Designing a minibinder against a CGNR zinc finger protein

The target is a CGNR zinc finger domain-containing protein from Pseudomonadota.

Target sequence: MRYLLYVFTGNIKGTGMPEHREGTPTELRDLESFLWCDFDTTAAWRKWSEQRRFDSHAAEASFKEAGEVQRALRQLEASNNGITASADVSKAMTTLNHAIEQHALRPRITADGVRMHAGPGDAVGHVLQIAIQAMTTCAWPRFKLCRDPACRASFFDASKNGSKIWCSMELCGSRNKMRRHRGKAAPPTQDVV

Starting binder: MKSEAEEFLMKLKRKIRHGNLDFDKEEYEEQKGKSVYSKSDLKELEKLYKEIQKLKKKLEKMQ

Computed backbone of the complex, before any changes:
């Protein structure tokens, strides 16, 4: 039985790293990548960290926390797209605020205004500082989980009105129109991360 | 109740559907080494891993 769809589009660029979505601001691309990837193995997290020049030993030590931070941020993304109950969001905020305290993120005054900064070599802190910057600007509401229950991929909504609900209309939008047409309205009960 | 193996296989299928081919031999061996996979789940994991490698080669040639 085959469940896969091949994607041979210009949206795939290279190997081993998820390509950023077209239209994502450059300063947000590491956050987009962090939320897109699945860190179900220490190897995946280590490689993601190494590609961004963080130490592999420190990355291995942070694997469990990276997963916890990813799951919490994805809960907020789900809320941005009308998916999550408020109790799940409250737990996610508690998790993120605890991580922010542990990583000692500090404001810095720069030529571009105030920025939050993590210490050097801190891959999780790096993600957290970008998330905070997105949340203090108009960018965070555009980080979403796909509304398709069988998908739940993270995506950045670069559309003019911020109105996308699917990570891909071709893949997930079409799939859900077919499911509703056939009377399959009930979503899977599976929560991702 | 979905098993850990079933959840990972669903995630991997989602990645492939969206063109995320970030799953290499080291990651495959780490997953395979977990004691959560039935014989049929291991066959599916190997099938998906090989499919990802084929797609990676195609994309490298297109560049």
């Amino acid at each position: 039985m085959r469940y896969l769809l091949y994607v041979f589009t210009g949206n795939i660029k290279g190997t081993g790293m998820p390509e950023h979505r077209e239209g994502t601001p450059t300063e947000l691309r590491d956050l987009e990548s962090f939320l897109w990837c699945d860190f179900d193995t220490t190897a995946a997290w280590r490689k993601w960290s190494e590609q961004r020049r963080f130490d592999s030993h420190a990355a291995e030590a942070s694997f469990k926390e990276a997963g916890e931070v990813q799951r919490a941020l994805r809960q907020l993304e789900a809320s941005n797209n009308g998916i999550t109950a408020s109790a799940d969001v409250s737990k996610a905020m508690t998790t993120l605020n605890h991580a922010i305290e542990q990583h000692a993120l500090r404001p810095r005054i720069t030529a571009d205004g105030v920025r939050m900064h993590a210490g050097p070599g801190d891959a999780v802190g790096h993600v957290l500082q970008i998330a905070i910057q997105a949340m203090t600007t108009c960018a965070w509401p555009r980080f979403k989980l796909c509304r398709d229950p069988a998908c739940r991929a993270s995506f950045f909504d670069a559309s003019k009105n911020g109105s996308k609900i699917w990570c891909s209309m071709e893949l997930c939008g079409s799939r859900n129109k077919m499911r509703r047409h056939r009377g399959k309205a009930a979503p899977p009960t599976q929560d991702v991360v | 109740m979905k098993s850990e193996a079933e959840e990972f296989l669903m995630k991997l299928k989602r990645k492939i559907r969206h063109g995320n081919l970030d799953f290499d031999k080291e990651e495959y061996e780490e997953q395979k080494g977990k004691s959560v996979y039935s014989k049929s789940d291991l066959k599916e994991l190997e099938k998906l891993y090989k499919e990802i490698q084929k797609l990676k080669k195609k994309l490298e040639k297109m560049q």

Every structure and every effect we discuss here is computed, not measured.

Step 1. For the K11Y/I16Q/K47Y variant, we'd expect weaker binding than for the parent sequence, our best design so far, which here is the starting binder. K11, on the binder's first helix, forms a salt bridge with target D40, and tyrosine has no charge to offer. Binder I16 only grazes the target, and binder K47 makes no lasting contact. The lost bridge is a plausible cause, but the variant has no reliable pose to inspect.

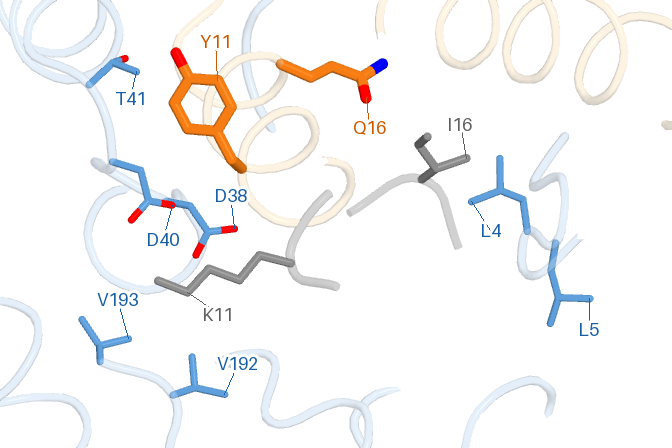
K11Y and I16Q overlaid on the parent's pose near target D38, D40 and T41, with old side chains gray, new ones orange and target residues blue. The close-ups each come from a single predicted structure, whose polar contacts are dashed; the text counts only contacts that most of the models share.

Step 2. Next comes K11H/R17M/E44I, and its predicted consequence for complex formation is a loss. Methionine removes the positive charge of binder R17 from beside target R175, which might be welcome, while binder E44 has no regular partner. But histidine is short and mostly neutral, a poor replacement for K11 opposite target D40. Again the binder cannot be placed with confidence.

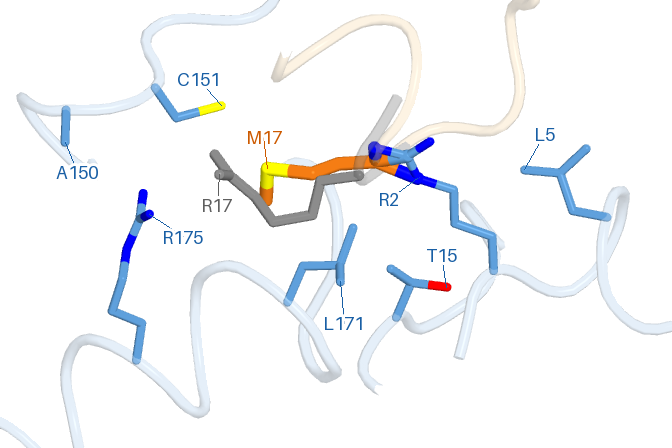
R17M near target A150, C151, L171 and R175.

Step 3. The modelled outcome of Q31L for engagement of the target is an improvement. Both glutamine and leucine rest against target T41 from the binder's second helix, and leucine may better suit the threonine's methyl group. The pose also moves, giving binder E27 a salt bridge with target K47. We carry Q31L forward.

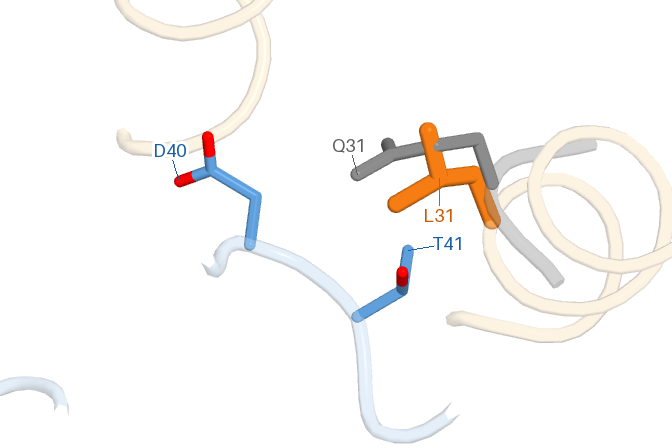
Q31L beside target D40 and T41.

Step 4. With H18F, affinity for the target will probably decrease. H18, on the first helix, lies against target M17, C167 and L171. In a shifted pose, phenylalanine keeps the last two and trades M17 for W36 and C151. That looks like a reasonable home for a nonpolar ring, so the contacts don't explain the loss. We keep histidine.

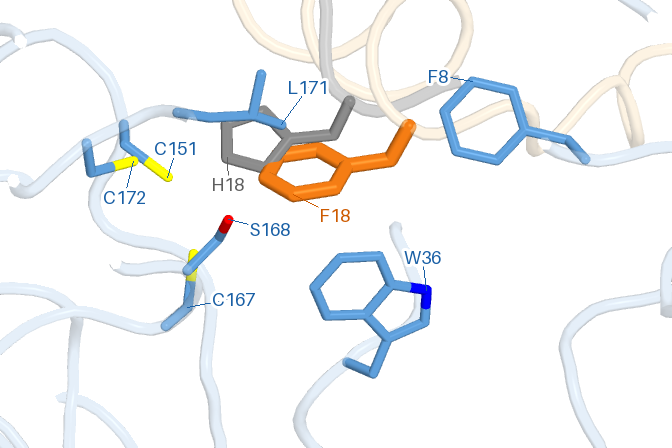
H18F among target W36, C151, C167 and L171.

Step 5. It seems that H18K/L21Y/L31N, placed in the parent sequence, is very unfavorable to predicted binding. Lysine brings a charge to the largely nonpolar surroundings of H18, and asparagine replaces the leucine on target T41 with something short and polar. L21, in a binder loop, had no consistent contact. No dependable pose emerges, and we cannot divide the blame.

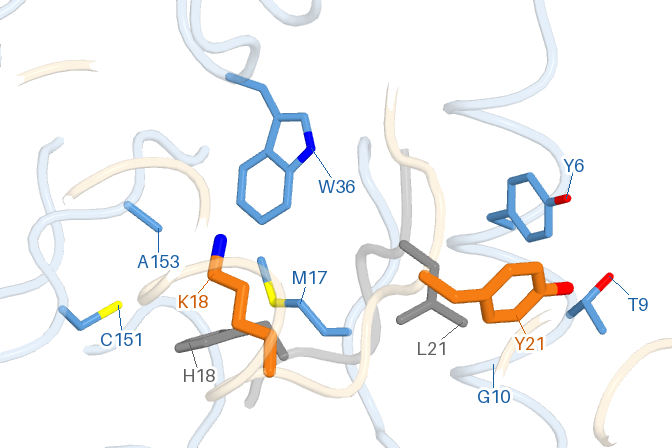
H18K and L21Y overlaid on the parent's pose near target M17, W36 and C151.

Step 6. After K2I/L59K, the computed affinity is about the same. Position 2, at the binder's N-terminus, finds no stable partner with either residue. On the third helix, K59 brushes target G14, T15 and G16 as the pose shifts, where leucine had no lasting contact. Such light touches apparently add little, and the parent sequence stands.

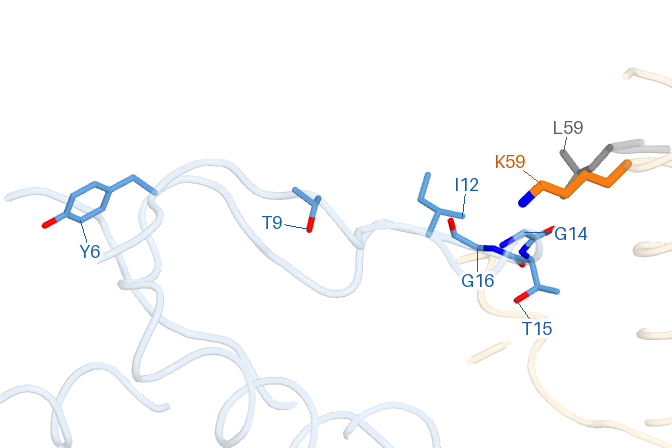
L59K near target G14, T15 and G16.

Step 7. For the M10V variant, we'd expect binding on par with the parent sequence. Neither side chain holds a contact with the target from this spot on the first helix. The pose moves and binder R14 loses its salt bridge with target D38, yet no clear penalty follows. We stay with methionine.

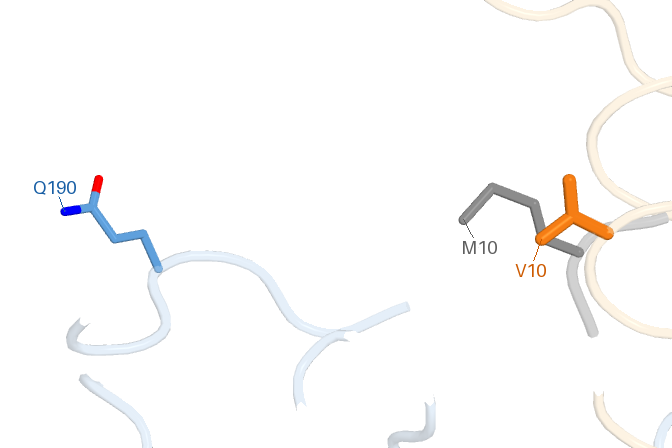
M10V with target Q190.

Step 8. Now take E7L/D24K, where the prediction for complex formation is a large loss. Binder E7 has no regular contact, but D24, in the loop before the second helix, pairs with target K47. Reversing its charge would turn attraction into repulsion. That is the likelier explanation, though the substitutions come together and yield no trustworthy pose.

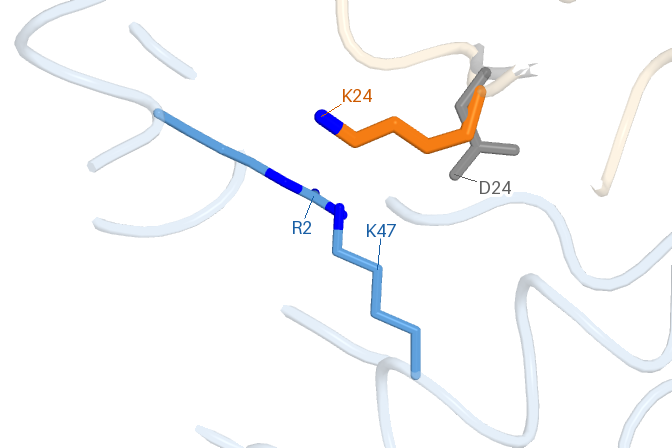
D24K with target R2 and K47.

Step 9. The computed outcome of K2I/F8H for target engagement is a large improvement. I2 now just reaches target D191, while H8, on the first helix, sits against target D40 as phenylalanine did. A polar ring plausibly makes a better neighbor for a carboxylate. The pose adjusts, and binder R14 gains a hydrogen bond to the backbone of target R152. K2I was part of the neutral pair in step 6, which points toward F8H without isolating it. Both join the parent sequence.

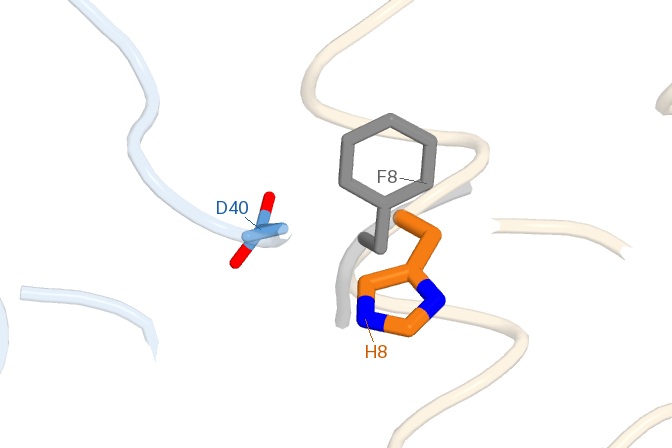
F8H beside target D40.

Step 10. With M10G/E30D/K58L, affinity will probably fall sharply. In the new parent sequence, M10 leans on target A150; glycine gives that up and tends to weaken helices. E30, on the second helix, hydrogen bonds to target T42 and to the backbone of T42 and A43, and aspartate has less reach. Binder K58 has no steady partner. With no convincing pose, either of the first two substitutions could be responsible.

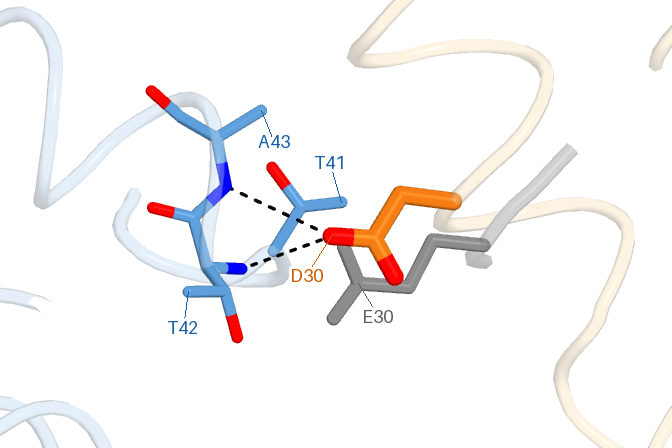
E30D beside target T41, T42 and A43.

Step 11. K54R seems inconsequential for modelled binding. It exchanges one positive side chain for another on the third helix, and neither settles against the target. We keep lysine.

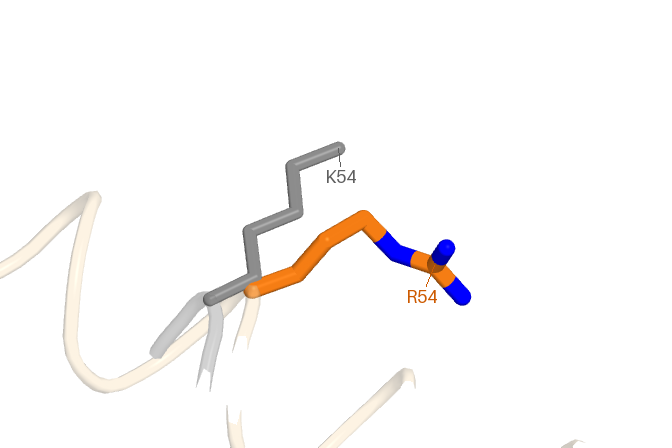
K54R, with no target residue close enough to draw.

Step 12. After E7S/E27P, the predicted affinity is much lower. Binder E7 has no contact to lose, but E27 lies against target A43 and A44 and forms a salt bridge with target K47. Proline removes the charge and may distort the binder's second helix as well. The complex no longer takes a well-defined pose.

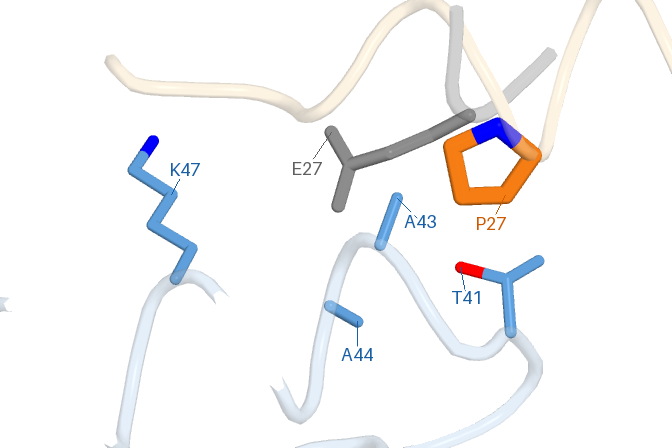
E27P near target A43, A44 and K47.

Step 13. For the E7W/E30D variant, we'd expect far weaker binding than for the parent sequence. This time there is a pose to read. W7 picks up target V193, where glutamate had no partner. D30 keeps its contact with target T41 and its hydrogen bond to the T42 backbone, but loses the other bonds to T42 and A43. Glutamate appears to have the length to cap the start of this target helix, and aspartate to fall short. That fits step 10, although E7W may contribute.

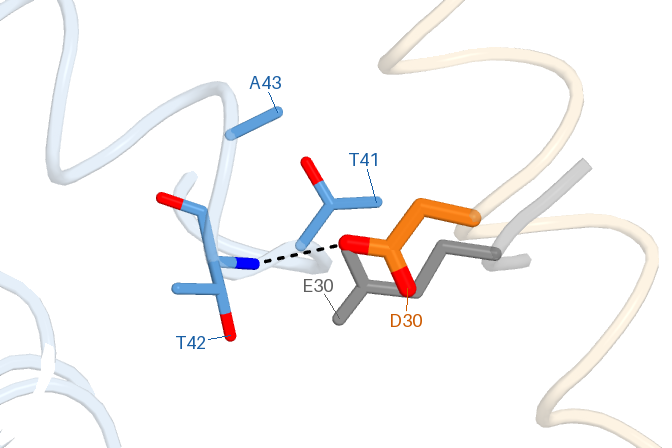
E30D with target T41, T42 and A43.

Step 14. Consider K11L/R14Y/H18R, whose computed consequence for complex formation is a heavy loss. All three are contact positions on the first helix. K11 pairs with target D40, while R14 pairs with target D38 and hydrogen bonds to the backbone of C151 and R152. Leucine and tyrosine cannot form those salt bridges, and arginine puts a charge where H18 meets target M17, W36, C167 and L171. No reliable pose remains to tell us which matters most.

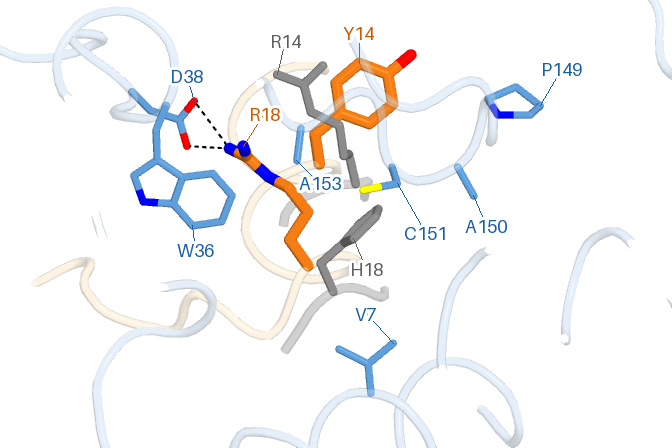
R14Y and H18R near target W36, D38, C151 and A153.

Step 15. The predicted outcome of K11S/K15A/E30R for target engagement is a large loss. Serine gives up the bridge to target D40, and alanine removes a glancing contact with target D38. Arginine cannot accept the hydrogen bonds that E30 receives at the start of the target helix. Both binder helices probably suffer, though the variant's placement is uncertain.

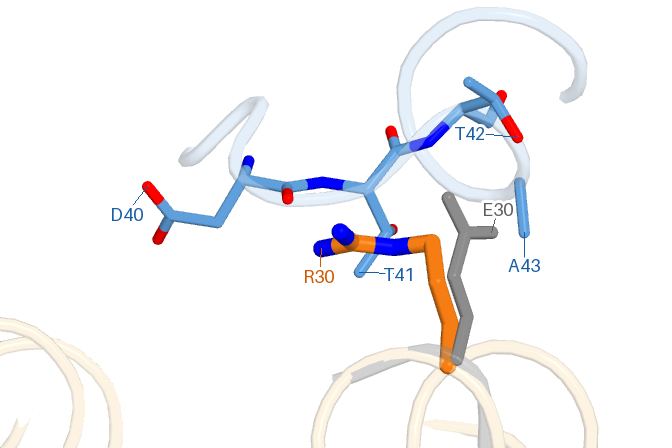
E30R overlaid on the parent's pose near target T41, T42 and A43.

Step 16. With N20R/E46K/L59K, affinity will probably increase. In the binder's loop, N20 only skims target W36, whereas R20 lies against it, as arginine often does with aromatic rings. On the third helix, position 46 stays out of contact, and K59 gives up leucine's contact with target F8. As the pose shifts, binder R14 also reaches W36, binder K15 pairs with target D38, and binder E26 pairs with target K47, which binder D22 releases. N20R is a tempting explanation, but it is never tested alone. We carry all three forward.

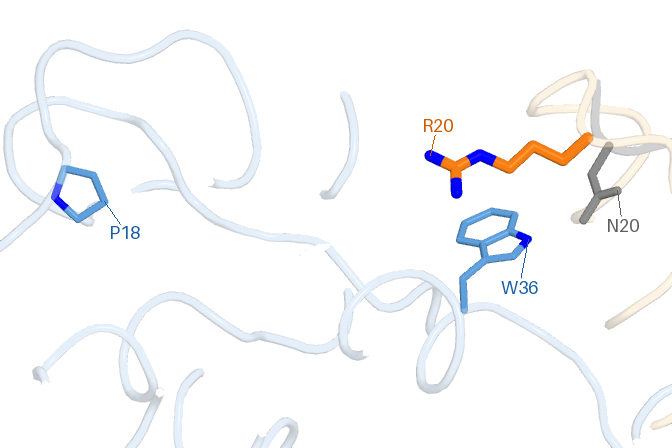
N20R beside target P18 and W36.

Step 17. It seems that R14Q/R20E/L31F, placed in this parent sequence, is strongly unfavorable to modelled binding. Glutamine cannot keep R14's salt bridge with target D38, glutamate is a less natural partner than arginine for target W36, and phenylalanine may crowd target T41. These remain inferences, since no credible pose is found.

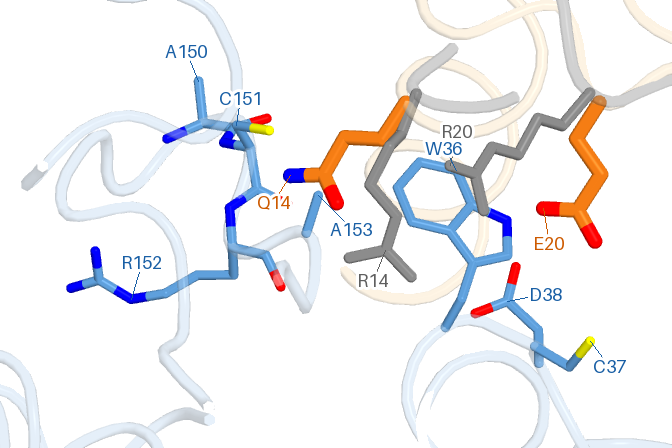
R14Q and R20E overlaid on the parent's pose near target W36, D38 and C151.

Our best design is therefore the one from step 16, carrying K2I/F8H/N20R/Q31L/E46K/L59K. It has a confidently modelled interface and is predicted to bind far better than the starting binder.

Final binder: MISEAEEHLMKLKRKIRHGRLDFDKEEYEELKGKSVYSKSDLKELKKLYKEIQKLKKKKEKMQ

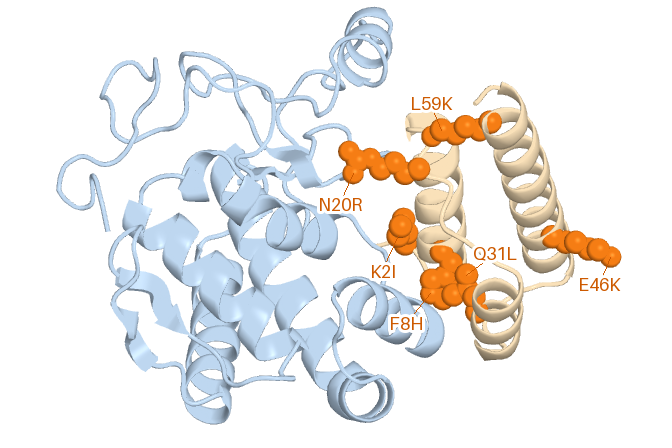
The whole final complex, with the target pale blue, the binder pale orange and side chains that differ from the start as orange spheres.

So what does this target want? On the binder's first helix, the predictions favor positive side chains facing an acidic target loop: K11 for D40, and R14 and K15 for D38, with R14 also bonding to the backbone of target C151 and R152. They favor histidine at binder position 18, against target W36, C167 and L171, where even phenylalanine does worse. H8 beside target D40 and R20 on target W36 also belong to the best design, though each arrives with other substitutions.

On the second helix and the loop before it, the favored charge is negative. Binder D24 and E26 meet target K47, E26 also meets R46, E27 rests on A43 and A44, and the full-length glutamate at position 30 bonds to T42 and A43. Next door, leucine is preferred over glutamine at binder position 31, against target T41.

The predictions argue against removing or reversing these charges, shortening E30, putting a charge at position 18 or placing proline in the second helix, with the caution that this evidence comes from combined substitutions. Modest changes at positions without a steady contact, such as K54R, are expected to offer little.